The target was a repressor protein with this sequence: MTILDRIRSLANDRKVTLAELERNLNFSNGSLRKWETSTPSGDKIEKIADYFNVSVDYLLGRTKNPYTSNDDLMNTQELETLIMFRKETEDMSDDEKERFNKALFSMMKNARALAKDDSFWK

The starting design was a 92-residue minibinder: SKKKLFVIKKYAEEAASLLRELYPGDDLEVKLKIEIGPDGVKVKVSVKIGDNVHRLNIDLSKDIDEEEFLSELFRIIAFYFLVALDIRRRRQ

The two are predicted to dock like this:
Amino acid sequence: MTILDRIRSLANDRKVTLAELERNLNFSNGSLRKWETSTPSGDKIEKIADYFNVSVDYLLGRTKNPYTSNDDLMNTQELETLIMFRKETEDMSDDEKERFNKALFSMMKNARALAKDDSFWK
Amino acid sequence: SKKKLFVIKKYAEEAASLLRELYPGDDLEVKLKIEIGPDGVKVKVSVKIGDNVHRLNIDLSKDIDEEEFLSELFRIIAFYFLVALDIRRRRQ
Repeated sequence: MTILDRIRSLANDRKVTLAELERNLNFSNGSLRKWETSTPSGDKIEKIADYFNVSVDYLLGRTKNPYTSNDDLMNTQELETLIMFRKETEDMSDDEKERFNKALFSMMKNARALAKDDSFWK
Repeated sequence: SKKKLFVIKKYAEEAASLLRELYPGDDLEVKLKIEIGPDGVKVKVSVKIGDNVHRLNIDLSKDIDEEEFLSELFRIIAFYFLVALDIRRRRQ
């Protein structure tokens, strides 16, 4: 599964065409199709990840979880939390799932940043 | 270290604030108790919503490594997420 395949899936879920995505991110028309066979720049990957509120590692296929980085090994509690979230939100509307996803991702991202702060471990 | 305690305290306070944004009603009660001892710190969180009480107990050793510290932060996150779902279900 390529990075473009993952972008197509995310775009389809959000009802956004690739052309709309290119315009919204100020990318050249048709430029996303080049990513099927070539590696995009890091800044462009980051813009896509930010637009869909997913991790760069998910876009690169380094993890199957859109909200975790494969560079930080997924710990058992993190995995259990994500599994619990999926089960507990099955009956929610797409809008409400997205709201909870953003809150959960933000809290987990902040926790990782705090845990990696060198001043904690000196 | 005081920095680990500060992070846990800040995280618990921010999560409580998030719960209040999700549930502005008067029947949400949040108790946060921090006990500092010679070998570490204990954090007890109790959230009452109507007749239902959610409790979280964290025992943070001063020798805790980065991975265990992160796991405790994720336990706080999971706890507040479960409470948020209880809030949502009561509003239905």

The site was largely helical. Binder helix 2 ran along target residues including Phe85, Phe100, Met107 and Met108, while helix 1 reached the target's Leu114, Phe120 and Trp121. All structures and outcomes here were computed from modelled interfaces, and none was measured. Each step made swaps in the parent, the best binder up to that point.

## Step 1: Ser71 and Leu82

Binder helix 2 received asparagine in place of Ser71, which hydrogen-bonded to target Asn75, and phenylalanine in place of Leu82, which touched target Met84. The variant ranked lower and was dropped. It had no reliable pose, leaving the cause unclear.

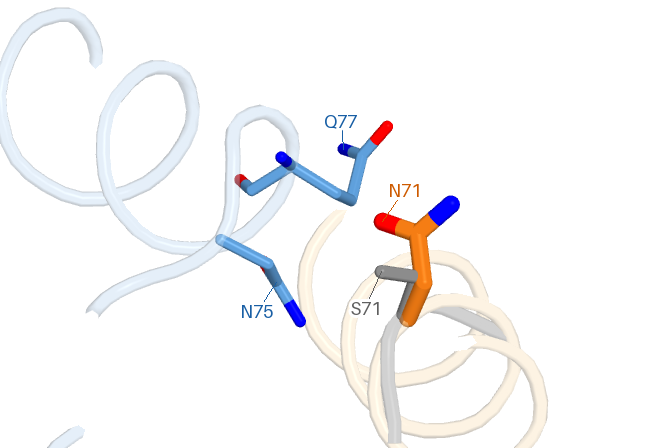
Asparagine in place of binder Ser71 near target Asn75 and Gln77, with the old side chain gray, the new one orange and target residues blue. In every panel, a dashed line is a polar contact in that particular model; the text goes by what most predictions agree on, which may be fewer bonds.

## Step 2: Arg75 and Phe81

Tyrosine went in place of Arg75, which lay against target Gln77, and leucine in place of Phe81, which met target Met84, Phe85 and Phe100. The pair was computed to be unfavorable and was discarded. Its placement was uncertain, though leucine may have filled that greasy patch poorly.

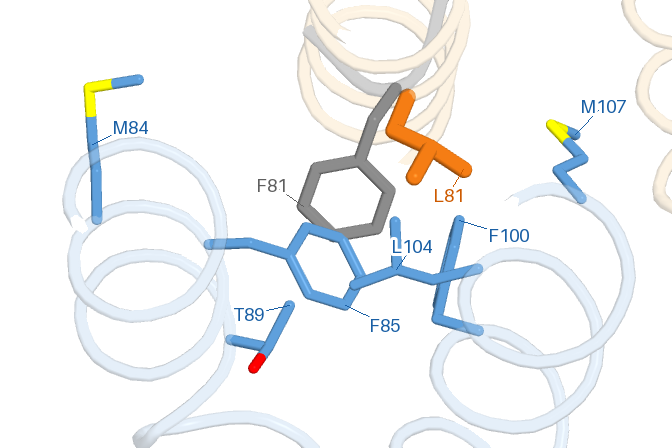
Leucine in place of binder Phe81, with target Met84, Phe85 and Phe100.

## Step 3: Val7, Leu18 and Glu66

This step put tyrosine in place of Val7, phenylalanine in place of Leu18 and isoleucine in place of Glu66. On the target, Val7 had touched Leu114 and Phe120, Leu18 had grazed Ala103, and Glu66 had met Ala115 and Trp121. The variant ranked lower, so the parent stayed. No dependable pose emerged to single out a swap.

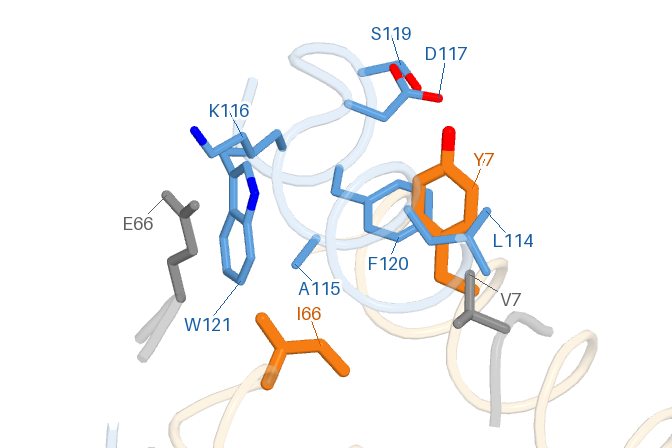
Tyrosine and isoleucine in place of binder Val7 and Glu66, overlaid on the parent's pose near target Leu114, Phe120 and Trp121.

## Step 4: Leu22

Helix 1 took phenylalanine in place of Leu22, which only brushed target Phe100. The ranking was essentially unchanged, and leucine stayed. The ring reached target Arg99, Phe100 and Ala103, but binder Lys3 and Tyr11 lost backbone hydrogen bonds to target Ser119 and Ala111, perhaps cancelling the gain.

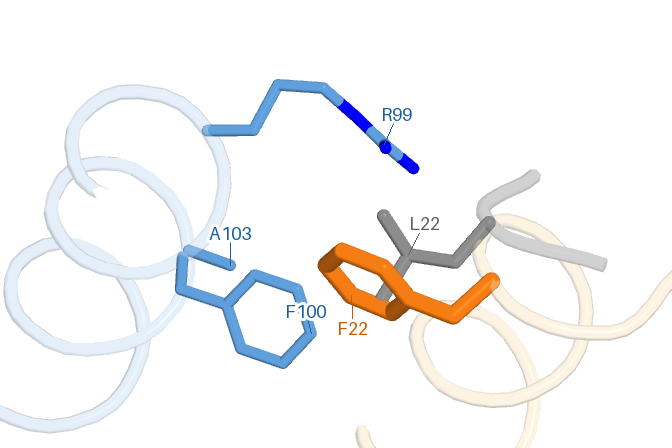
Phenylalanine in place of binder Leu22, with target Arg99, Phe100 and Ala103.

## Step 5: Ile77

Leucine was tried in place of Ile77, which rested on target Met107 and Met108. The swap was predicted to weaken binding and was not kept. The pose was unreliable, but since the two residues are isomers, shape probably mattered more than size.

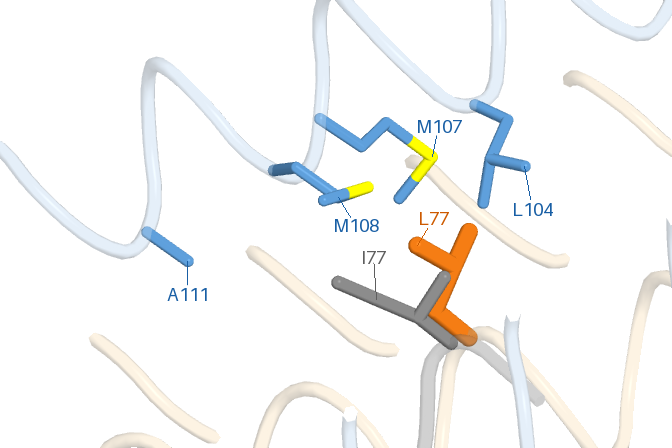
Leucine in place of binder Ile77, with target Met107 and Met108.

## Step 6: Ser61, Ile77 and Phe81

The binder got proline in place of Ser61, valine in place of Ile77 and methionine in place of Phe81. Ser61, on a strand, had no lasting target contact; Ile77 touched target Met107 and Met108, and Phe81 touched target Met84, Phe85 and Phe100. The modelled interface improved greatly, and this became the parent.

Pro61 stayed clear of the target, and Val77 kept Met107. Met81 gave up target Met84 but held Phe85 and Phe100 and added Ala103, Leu104 and Met107. Binder Ala15 and Leu18 also settled onto target Met107. A flexible chain beside a smaller neighbor may have fitted this nonpolar surface more closely, although no swap could be credited alone.

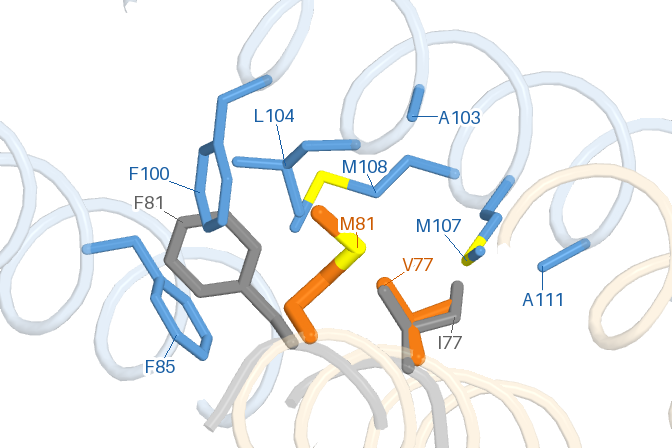
Methionine and valine in place of binder Phe81 and Ile77, among target Phe85, Phe100, Leu104 and Met107.

## Step 7: Val77 and Leu85

Next came methionine in place of Val77, which touched target Met107, and threonine in place of Leu85, which touched target Phe85, Glu88 and Phe100. The variant ranked far lower and was set aside, with no trustworthy pose. Methionine may have crowded the interface, or threonine, small and poor at forming helices, may have left a gap.

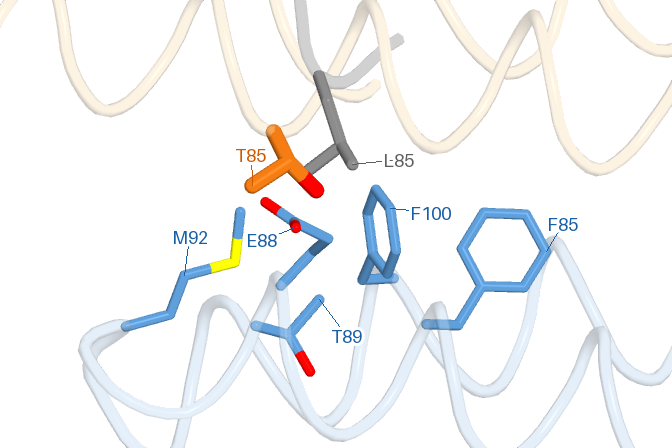
Threonine in place of binder Leu85, with target Phe85, Glu88 and Phe100.

## Step 8: Tyr11, Ala78 and Leu82

The swaps were lysine in place of Tyr11, glycine in place of Ala78 and lysine in place of Leu82. Tyr11 had hydrogen-bonded to the target's Met107 backbone and lain against Asn110, Ala111 and Leu114. Ala78 had skimmed the target around Thr81, and Leu82 had covered target Met84 and Phe85.

The modelled interaction got weaker, and the parent stood. Lys11 lost the hydrogen bond and made only glancing contact, as did Gly78, while Lys82 kept just target Met84. Charged side chains probably suited these mostly nonpolar surfaces poorly.

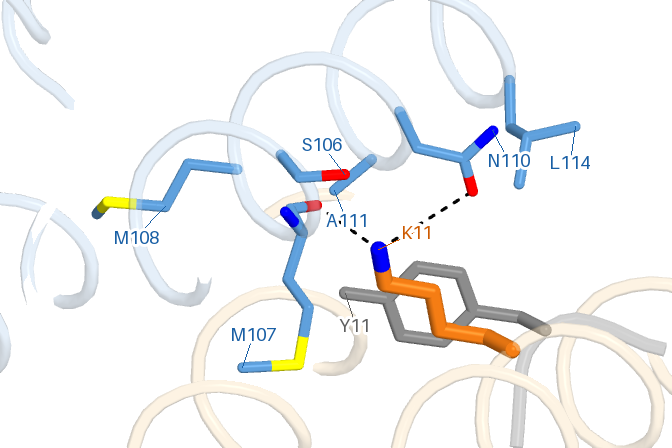
Lysine in place of binder Tyr11, with target Met107, Asn110, Ala111 and Leu114.

## Step 9: Tyr80

Phenylalanine in place of Tyr80 removed the hydroxyl from a residue touching target Met107. This was computed to be unfavorable, so tyrosine remained. Phe80 had no stable target contact, and binder Met81 also lost Met107, suggesting that the hydroxyl helped seat this stretch of helix.

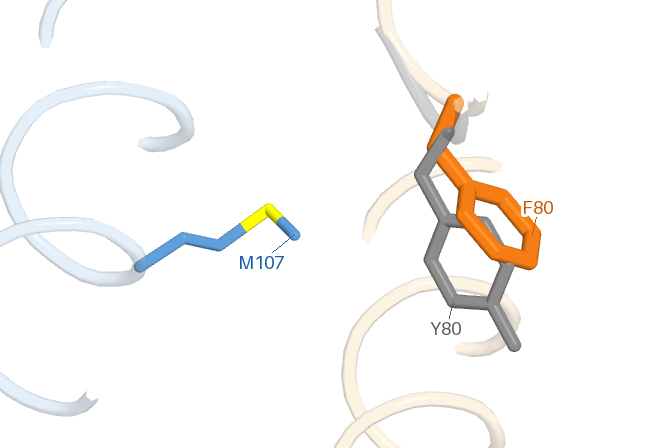
Phenylalanine in place of binder Tyr80, beside target Met107.

## Step 10: Lys4, Leu70 and Leu82

This variant carried aspartate in place of Lys4, lysine in place of Leu70 and glutamate in place of Leu82. On the target, Lys4 had touched Phe120 and Trp121; Leu70 had touched Ala111, Arg112 and Ala115; and Leu82 had touched Met84 and Phe85. Predicted binding weakened sharply, and the variant was dropped. No convincing pose was found, but burying charges where leucines had packed was a plausible cost.

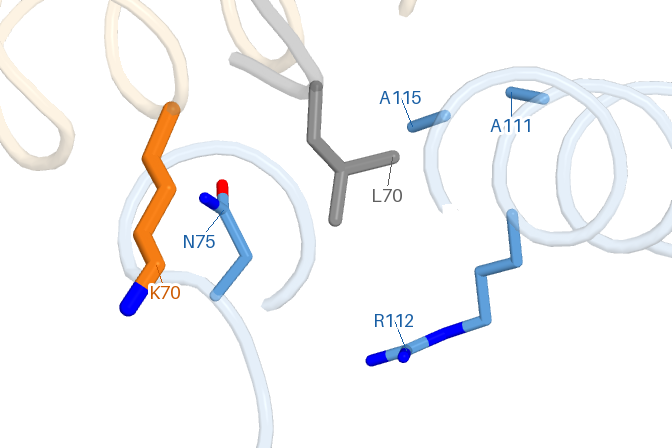
Lysine in place of binder Leu70, overlaid on the parent's pose near target Ala111, Arg112 and Ala115.

## Step 11: Tyr11 and Ile64

Lysine in place of Tyr11, the hydrogen-bond partner of target Met107, was paired with valine in place of Ile64, a loop residue grazing target Trp121. The pair ranked much lower and was not kept. The pose was uncertain; this second setback with Lys11 suggested that the tyrosine mattered, without isolating it.

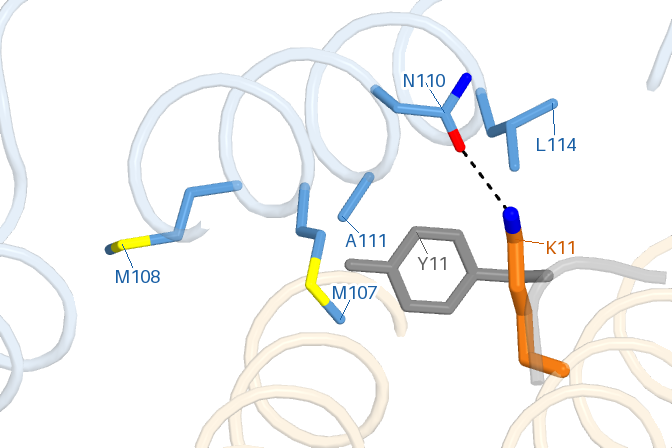
Lysine in place of binder Tyr11, near target Met107, Ala111 and Leu114.

## Step 12: Val7

Leucine went in place of Val7, which touched target Leu114 and Phe120. The modelled interaction got stronger, making this the parent. Leu7 kept both partners. Meanwhile binder Ile8 reached target Phe120, binder Tyr23 hydrogen-bonded to target Glu96, and binder Glu66 formed a salt bridge with target Lys116. Leucine's modest extra reach and greater preference for helices may have seated helix 1 better.

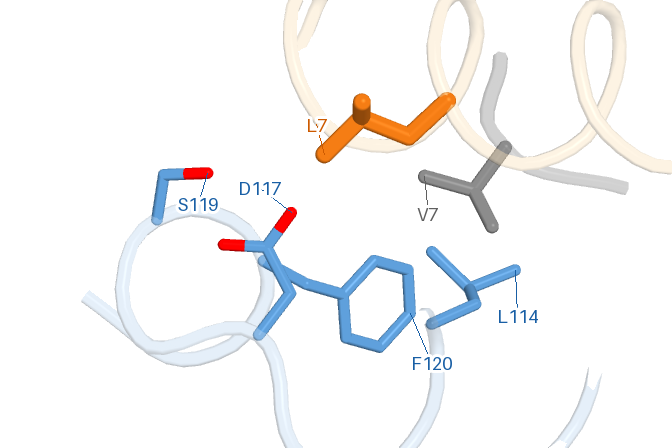
Leucine in place of binder Val7, with target Leu114 and Phe120.

## Step 13: Phe74 and Arg88

Helix 2 received leucine in place of Phe74 and tryptophan in place of Arg88. Phe74 had spanned target Asn75, Gln77, Glu78, Met108, Ala111 and Arg112, while Arg88 had touched target Met92 and formed a salt bridge with Glu96. The pair was predicted to strengthen binding and was carried forward.

Leu74 kept only target Gln77, Glu78 and Met108. Trp88 lay against target Asp91, Met92 and Glu96, hydrogen-bonding to the last. Binder Ser71 switched its hydrogen bond from target Asn75 to Gln77, and binder Ala78 and Ala84 gained target Phe85 and Phe100, respectively. The helix may have settled closer, though either swap could have been responsible.

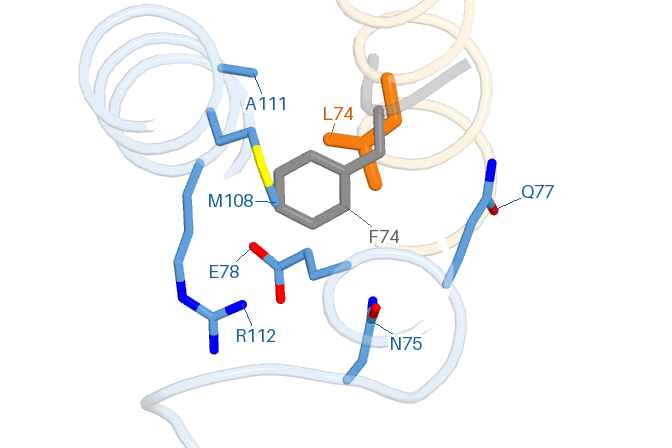
Leucine in place of binder Phe74, with target Gln77, Glu78 and Met108.

## Step 14: Phe69

Leucine was put in place of Phe69, which contacted target Leu114, Ala115, Phe120 and Trp121. The variant ranked about level, and phenylalanine stayed. Leu69 retained all but Leu114, so an aliphatic side chain apparently covered enough of this patch.

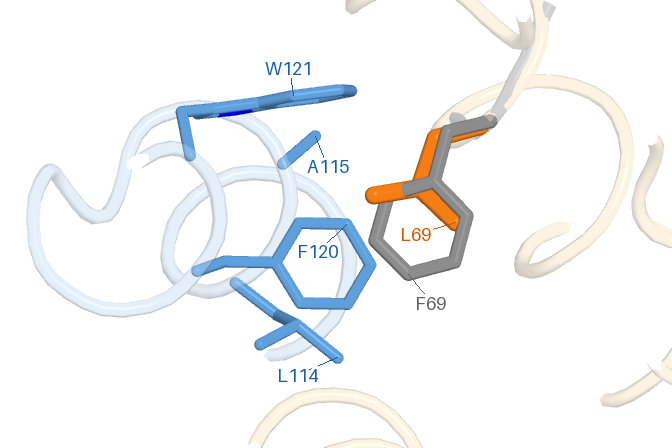
Leucine in place of binder Phe69, with target Leu114, Ala115, Phe120 and Trp121.

## Step 15: Asp65, Ser71 and Leu74

This step combined glutamate in place of Asp65, phenylalanine in place of Ser71 and phenylalanine in place of Leu74. Asp65 had brushed target Trp121 from a loop, Ser71 had hydrogen-bonded to target Gln77, and Leu74 had touched target Gln77, Glu78 and Met108.

The modelled interface deteriorated badly, and the parent was retained. Glu65 still brushed Trp121, Phe71 lost the hydrogen bond, and Phe74 traded Gln77 for target Ala111. Binder Glu66 also lost its salt bridge. The neighboring rings may have been too bulky for this polar edge.

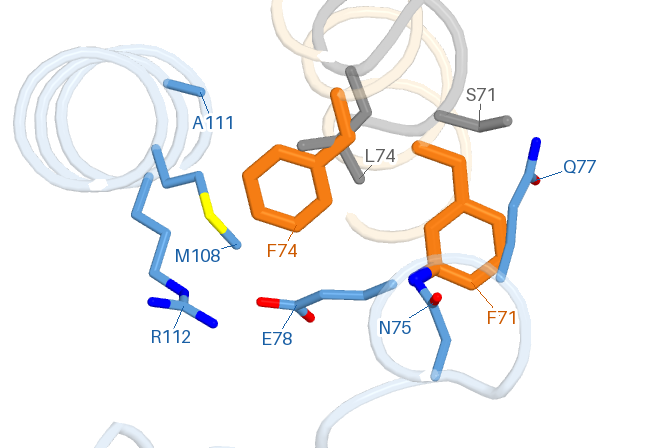
Phenylalanines in place of binder Leu74 and Ser71, near target Gln77, Glu78 and Met108.

## Step 16: Phe69 and Ala78

Tyrosine went in place of Phe69, which touched target Leu114, Ala115, Phe120 and Trp121, and isoleucine in place of Ala78, which touched target Phe85. The variant ranked lower and was discarded. Tyr69 kept the same partners and Ile78 added target Thr81 and Met84, while binder Ile8 lost target Phe120. These contacts did not clearly explain the result.

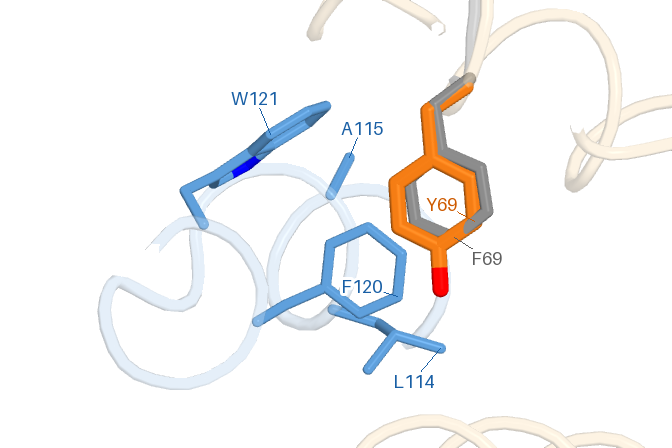
Tyrosine in place of binder Phe69, with target Leu114, Ala115, Phe120 and Trp121.

## Step 17: Lys4

Glutamate was tried in place of Lys4, which lay against target Phe120. The swap was computed to be unfavorable, and lysine stayed. Glu4 kept that contact, so charge was the likelier cause, perhaps through repulsion from the target's Asp117 and Asp118.

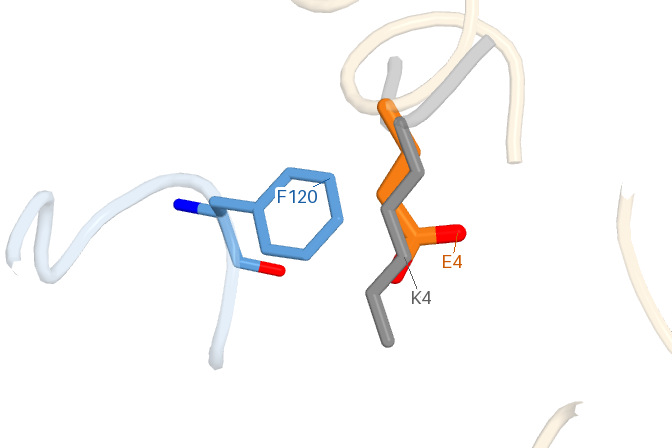
Glutamate in place of binder Lys4, beside target Phe120.

## The resulting design

The best design came from step 13 and carried Leu7, Pro61, Leu74, Val77, Met81 and Trp88. It ranked far higher than the start, with a confidently predicted interface.

Its sequence was: SKKKLFLIKKYAEEAASLLRELYPGDDLEVKLKIEIGPDGVKVKVSVKIGDNVHRLNIDLPKDIDEEEFLSELLRIVAFYMLVALDIWRRRQ

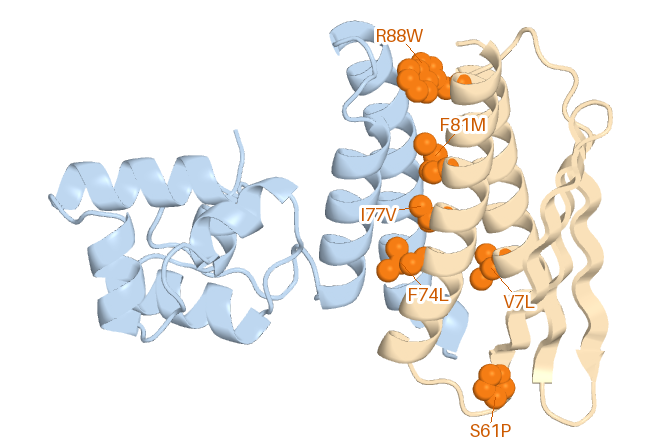
The final complex, with the target pale blue, the binder pale orange and side chains that differ from the start as orange spheres.

## What this target wanted

The predictions favored a closely fitted nonpolar core. Flexible Met81 and compact, branched Val77, introduced together, covered the target between Phe85, Phe100, Met107 and Met108, supported by Tyr80 and binder leucines at 70, 82 and 85. Around target Leu114 and Phe120, leucine suited binder position 7, and phenylalanine or leucine suited 69.

At the edges, the preferred design had Tyr11 hydrogen-bonding to the backbone of target Met107, small Ser71 bonding to target Gln77 with Leu74 alongside, and Trp88 bonding to target Glu96. Binder Glu66 and Arg89 paired with target Lys116 and Glu88.

The clearest things to avoid, each tested alone, were glutamate at binder position 4, leucine at 77 and phenylalanine at 80. On the weaker evidence of combined swaps, the predictions also disfavored charges at 11, 70 and 82, and bulky rings at both 71 and 74.